The binder covered a largely helical face of an alpha/beta hydrolase from Limosilactobacillus, where leucines and aromatic side chains lay among charged residues.

Target sequence: MEKQITIKRDGLFLHSLIDIPDQDKFDLVILMHGFAADLGYTKNQILYDLTPALRQNGFGTLRFDFNGHGKSEGSLSEMTILNELADANAVLDFARQLKGVRNIYLLGHSQGSVIASLIAAYYPEVIAKLVLMSPAATLIDDARLGICQGSVYDPHHIPNTITVNQKTIGGFYFRIAQLLPLYELAKHYEGPVCLIHGTDDIIVNPSASLRYNDVYKNSILKLIPNCDHSYSNNVIRKQAINIVCDFLAN

Starting binder, a 70-residue minibinder with two helices joined by a loop: SEEKIKKLRKMLKRLRALKKVLLKWIDKVKDSDNLDSEDKEEFIEEIEKLIELVEKQMEEIEEELEEEEE

A model of the two together, with the target as the first chain:
Amino acid sequence: MEKQITIKRDGLFLHSLIDIPDQDKFDLVILMHGFAADLGYTKNQILYDLTPALRQNGFGTLRFDFNGHGKSEGSLSEMTILNELADANAVLDFARQLKGVRNIYLLGHSQGSVIASLIAAYYPEVIAKLVLMSPAATLIDDARLGICQGSVYDPHHIPNTITVNQKTIGGFYFRIAQLLPLYELAKHYEGPVCLIHGTDDIIVNPSASLRYNDVYKNSILKLIPNCDHSYSNNVIRKQAINIVCDFLAN
Amino acid sequence: SEEKIKKLRKMLKRLRALKKVLLKWIDKVKDSDNLDSEDKEEFIEEIEKLIELVEKQMEEIEEELEEEEE
Repeated sequence: MEKQITIKRDGLFLHSLIDIPDQDKFDLVILMHGFAADLGYTKNQILYDLTPALRQNGFGTLRFDFNGHGKSEGSLSEMTILNELADANAVLDFARQLKGVRNIYLLGHSQGSVIASLIAAYYPEVIAKLVLMSPAATLIDDARLGICQGSVYDPHHIPNTITVNQKTIGGFYFRIAQLLPLYELAKHYEGPVCLIHGTDDIIVNPSASLRYNDVYKNSILKLIPNCDHSYSNNVIRKQAINIVCDFLAN
Repeated sequence: SEEKIKKLRKMLKRLRALKKVLLKWIDKVKDSDNLDSEDKEEFIEEIEKLIELVEKQMEEIEEELEEEEE
């Protein structure tokens, strides 16, 4: 049964949902959401639909709202890749102290994939497998070009705030993103990686997954035809979920 | 065992390389024209927290190596 918990990071509370199977020992999947999204509160959201499928395969699940998102504390206008890394590290520390946890897997979607790839690199023997769904590595190139999901700004004179889809994002987020040595950091994870990306993703070009696949020593790449960024088609979302479960189980 | 010692040394080598990337990142932040001094200080402080995480893991591996090599 899914249970609501809070996880602390530097005095900030992260709203989290944990589902532990009726087993003395179990493998745990930590799920990480994307930019300006949440942990998945409604049916047909990829992280929401993943949890019952993972549970049916005997996995525990832990998903959380990053700072400034969903029901977590903080402000989206103060969110950065660096403080999302701090959030994910606190969640991982919590997971490592749980009784009965064997393997820990990380799964990310979009920006959550970027965070998962970075955390896995710092903890190569702690993270047994890594799943990156639609990884938003293009966020770096976008920040250098001064674009974000249709919003435009001067990348050489980044304002203190930028409005993106009616939400306020701090300029510091983009300044950090411009300088992020993502692949140089992420490649230090050498465990198994499954990269999943839709061919019709207009938010994050599938080239991001191709580049991850090029730098990883132990990765597989699953391109799904007619699939968008959010896995919004029901049949295609089920296909993606089956790929995840199959990779984690074997 | 010899297999465990080889694995620990490989892990340590990877963490040293990772730390080197983090230190280069700090240098890039210091040299940036797109950040004021307050932003640089905050950015570097956050990277230093990541370096501390890496250093802690390296210390744990070094201690385990000493035990295995004795």

The binder's first helix ran from the target's E125 and E190 past L185 to L179, its loop lay by R175, and its second helix crossed F172, L82 and Y122. All structures and binding outcomes here were computational predictions, and none was measured.

## Variant 1: L18M+D39A

With L18M+D39A, predicted binding was comparable to that of the starting design, which remained the current lead. M18 kept the target's Y122 and H188 but traded L185 for A121. A39 lost aspartate's salt bridge to the target's R175, suggesting that this charge pair was dispensable here.

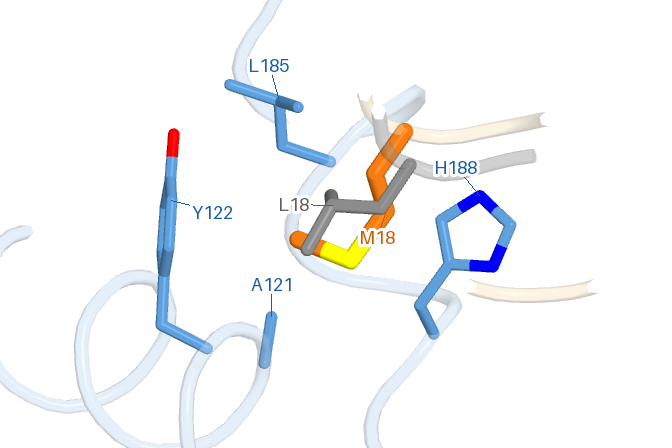
L18M, with the old side chain gray, the new one orange, and target residues A121, Y122, L185 and H188 blue. Each close-up shows one of several predicted models, with close polar atoms joined by dashes; the text follows the consensus of the predictions, so the two can differ.

## Variant 2: M11R+A17S

M11R+A17S strengthened predicted binding and became the current lead. R11 lay against the target's E125, as methionine had, while the binder's K7 lost its salt bridge there. Serine's hydroxyl gave position 17 a hydrogen bond to the target's H188, which alanine had only grazed. Either swap could have supplied the gain.

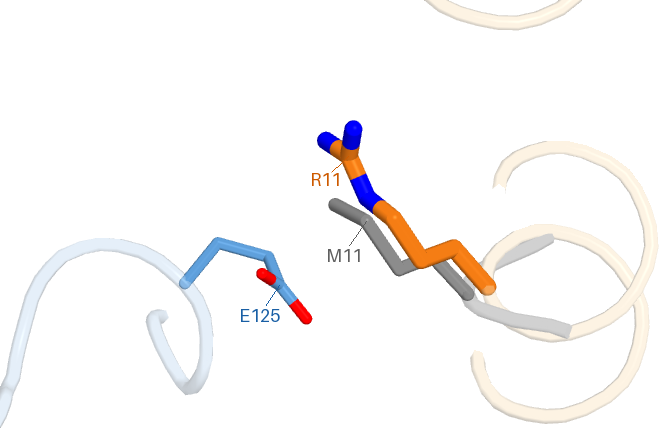
M11R beside the target's E125.

## Variant 3: R14W+S32F

When the binder took on R14W+S32F, its predicted engagement was severely impaired. W14 kept the target's H188 and exchanged P124 for E190, while F32 settled against R175 and L179. The binder's N34 lost its hydrogen bond to Q178. Removing a positive charge near target glutamates or crowding the loop may have hurt.

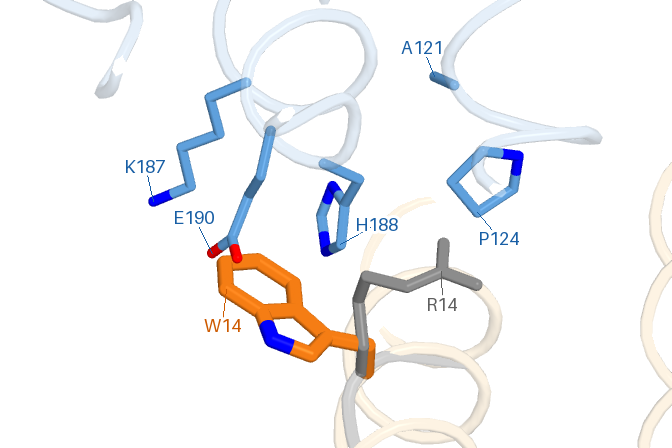
R14W near the target's P124, H188 and E190.

## Variant 4: E42Y+L53F

With E42Y+L53F included, the binder was expected to track the current lead closely. Position 42 went from skimming the target's F172 to skimming N83. L53 had rested on the target's Y122 and Y123, whereas F53 only brushed Y123. Neither new ring found a snug site.

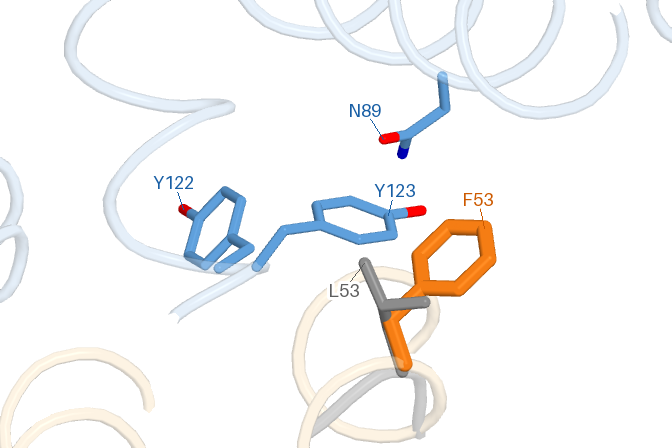
L53F near the target's N89, Y122 and Y123.

## Variant 5: W25E+V29L+F43L

Against the current lead, W25E+V29L+F43L was predicted to be far weaker. The complex could not be modelled reliably, so the new contacts were unknown. W25 had covered the target's L82, L180, P181 and L185 and hydrogen-bonded to the L179 backbone. F43 had met F172 and I176, while V29 scarcely reached L179. A charge replacing tryptophan in that hydrophobic patch was the likeliest cause, though it was never tested alone.

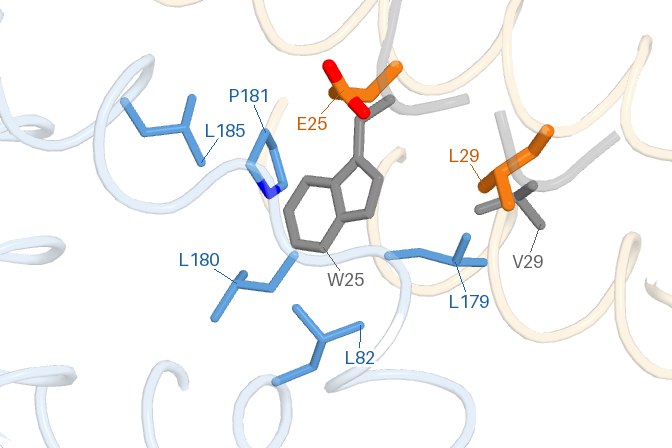
W25E+V29L with the target's L82, L179, L180, P181 and L185.

## Variant 6: L18V+E42L

With L18V+E42L, binding was likely to be comparable. The shorter V18 held the target's Y122 and H188 but no longer reached L185. L42 lay against the target's F172, which glutamate had only grazed. As with methionine earlier, position 18 seemed to accept another hydrophobic shape.

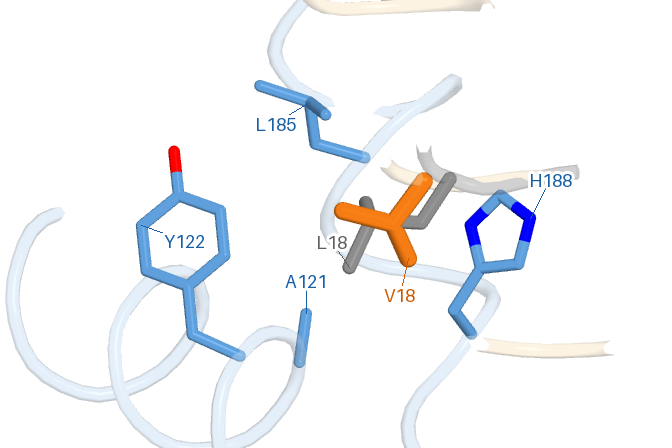
L18V among the target's A121, Y122, L185 and H188.

## Variant 7: R11K+S37K+L53K

R11K+S37K+L53K left predicted binding essentially unchanged. K11 added a salt bridge to the existing contact with the target's E125, and position 37 stayed clear of the target. K53 left the target's tyrosines for N89. Tolerance of a charge suggested that position 53 sat at the interface rim.

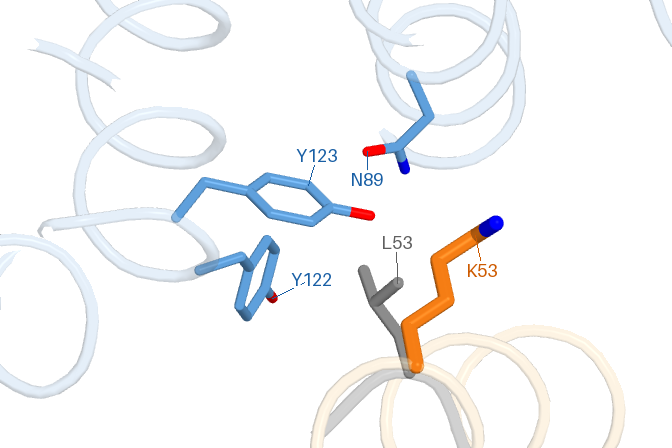
L53K near the target's N89, Y122 and Y123.

## Variant 8: N34L+D39E+E46S

Taking on N34L+D39E+E46S enhanced predicted engagement, and this variant became the current lead. N34 had hydrogen-bonded to the target's Q178 and P155 backbone. L34 gave up those bonds, kept H156 and added nonpolar contact with R175. E39 preserved the F172 contact and R175 salt bridge, and S46 still touched the target's L82. Better loop packing or removal of a charge beside L82 might have helped, but no swap was isolated.

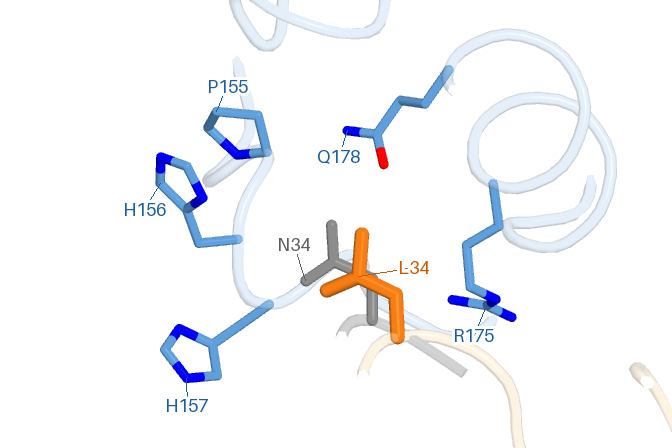
N34L near the target's P155, H156, R175 and Q178.

## Variant 9: S17D+F43V

With S17D+F43V included, the binder was predicted to keep pace with the current lead. D17 lost the hydrogen bond to the target's H188, so that bond appeared nonessential. V43 retained the target's L82, F172 and I176 but fell short of L179. The binder's K28 and S32 met L179 instead, perhaps compensating.

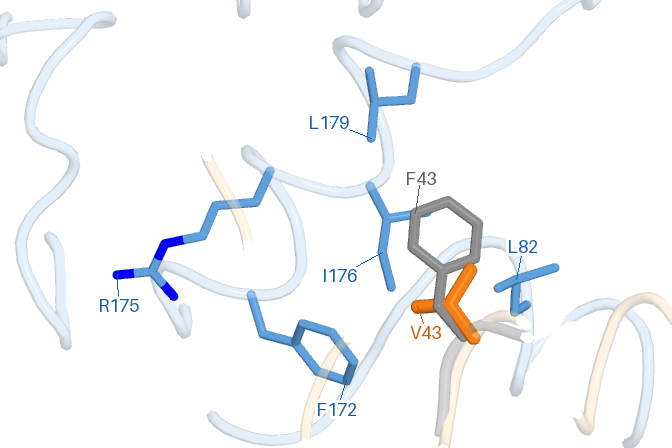
F43V among the target's L82, F172, I176 and L179.

## Variant 10: K10Y+R14K

Compared with the current lead, K10Y+R14K was equivalent in predicted binding. R14 had formed salt bridges with the target's E125 and E190 and leaned on H188, while K14 kept just the E190 bridge. Y10 hydrogen-bonded to E190 from a previously unengaged position, possibly offsetting the loss.

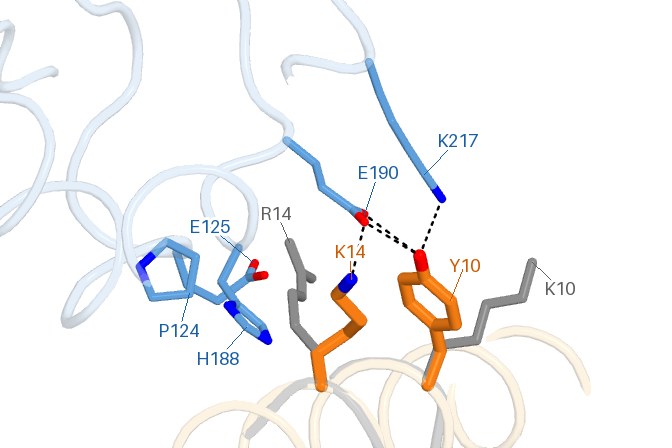
R14K+K10Y near the target's E125, H188 and E190.

## Variant 11: V21Q+L35Q+E39V

With V21Q+L35Q+E39V, binding was likely to be much poorer. V21 had nestled against the target's P181, E184 and L185, but Q21 touched only E184. Q35 abandoned leucine's contacts with F172 and R175, and V39 kept F172 without the salt bridge. Since alanine had been tolerated at 39, the polar replacements at 21 and 35 were the stronger suspects.

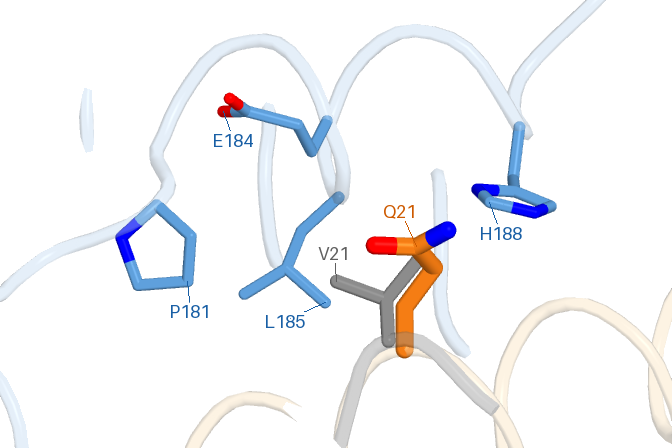
V21Q near the target's P181, E184 and L185.

## Variant 12: L35M+L53I

L35M+L53I made little difference to predicted binding. M35 released the target's F172 but stayed on R175, and the binder's L34 shifted from H156 to Q178 and L179. I53 touched Y123 as leucine had. Methionine's nonpolar chain probably kept the loop seated along the arginine's hydrocarbon stem.

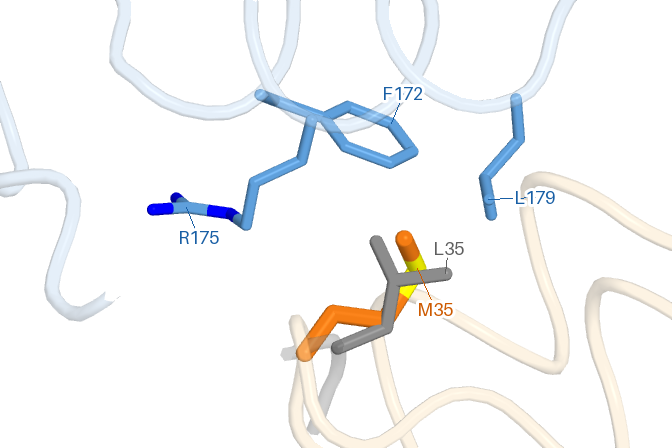
L35M beside the target's F172, R175 and L179.

## Variant 13: V21K+E39K+E42K

Once the binder carried V21K+E39K+E42K, its predicted engagement was badly impaired. No dependable bound arrangement emerged. Lysine replaced the valine against the target's P181 and L185, along with the glutamates lying on F172. Burying a charge at 21 could have been costly, as could repulsion between K39 and the target's R175, formerly that position's salt-bridge partner.

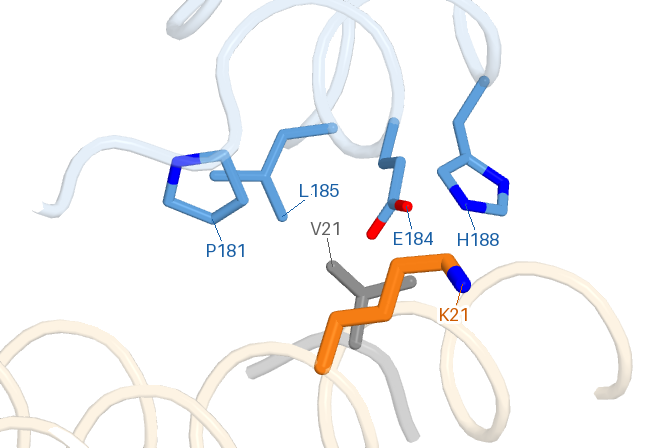
V21K with the target's P181, E184, L185 and H188.

## Variant 14: F43V+L53I

With F43V+L53I included, the binder was expected to match the current lead. V43 again held the target's L82, F172 and I176 while the binder's K28 and S32 took over L179, and I53 stayed on Y123. This repeat suggested that position 43 did not need an aromatic ring.

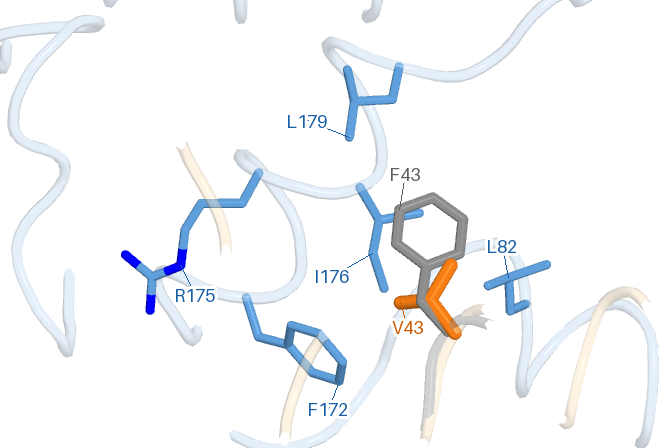
F43V among the target's L82, F172, I176 and L179.

## Variant 15: S17L+L35M+L50P

Set against the current lead, S17L+L35M+L50P was about equal in predicted binding. L17 could not hydrogen-bond to the target's H188, M35 again kept only R175, and P50 stayed on Y122. Proline usually disrupts a helix, and the contacts did not explain why it was tolerated.

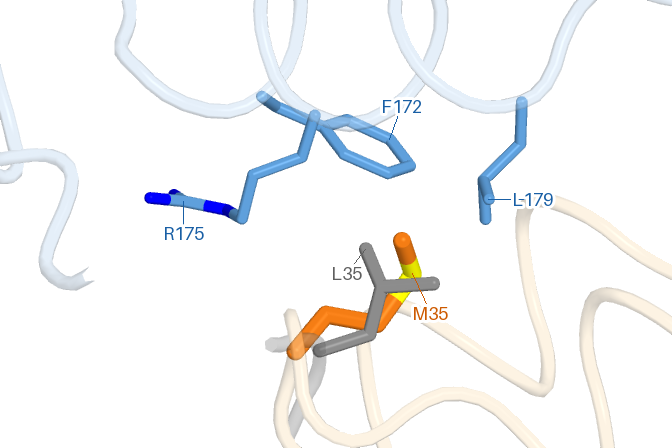
L35M beside the target's F172, R175 and L179.

## Variant 16: R14K+L18M+L35E

With R14K+L18M+L35E, binding was likely to be poorer. K14 kept only the bridge to the target's E190, and M18 again traded L185 for A121. E35 lost both F172 and R175, forming no salt bridge despite its charge. The first two swaps had been tolerated in other combinations, which pointed to L35E, although the losses may have added up.

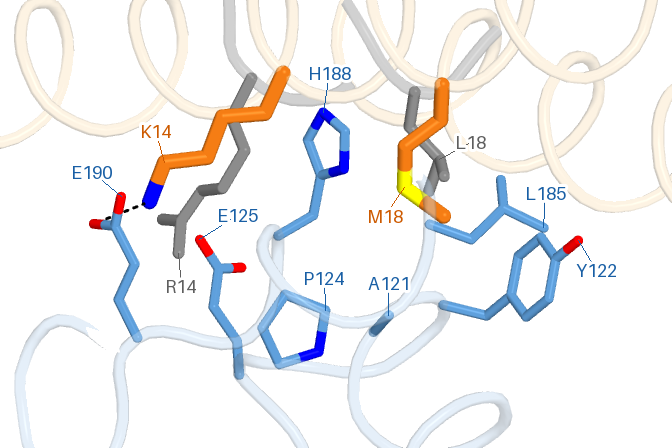
L18M+R14K near the target's Y122, E125, L185, H188 and E190.

## What the predictions favored

The best design overall was variant 8, which carried M11R+A17S+N34L+D39E+E46S and was predicted to bind better than the starting design.

Final sequence: SEEKIKKLRKRLKRLRSLKKVLLKWIDKVKDSDLLDSEEKEEFIESIEKLIELVEKQMEEIEEELEEEEE

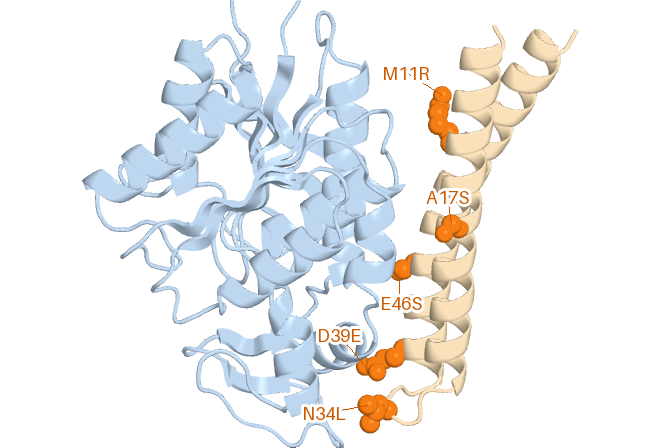
The final complex, with the target pale blue, the binder pale orange and the side chains changed from the start as orange spheres.

The predictions favored a hydrophobic center, with binder W25 and V21 over the target's P181 and L185, and leucine or methionine at binder position 35 against R175. Binder positions 18, near the target's Y122 and H188, and 43, near L82, F172 and I176, accepted more than one nonpolar shape.

Around that center, they favored arginine or lysine at binder positions 11 and 14, facing the target's E125 and E190. L34, E39 and S46 were favored as a set, while positions 17 and 53 were permissive.

The swaps to avoid, each seen only in combination, were polar or charged residues at binder positions 21, 25 and 35, lysines at 39 and 42 near the target's F172 and R175, and bulky aromatics at 14 and 32.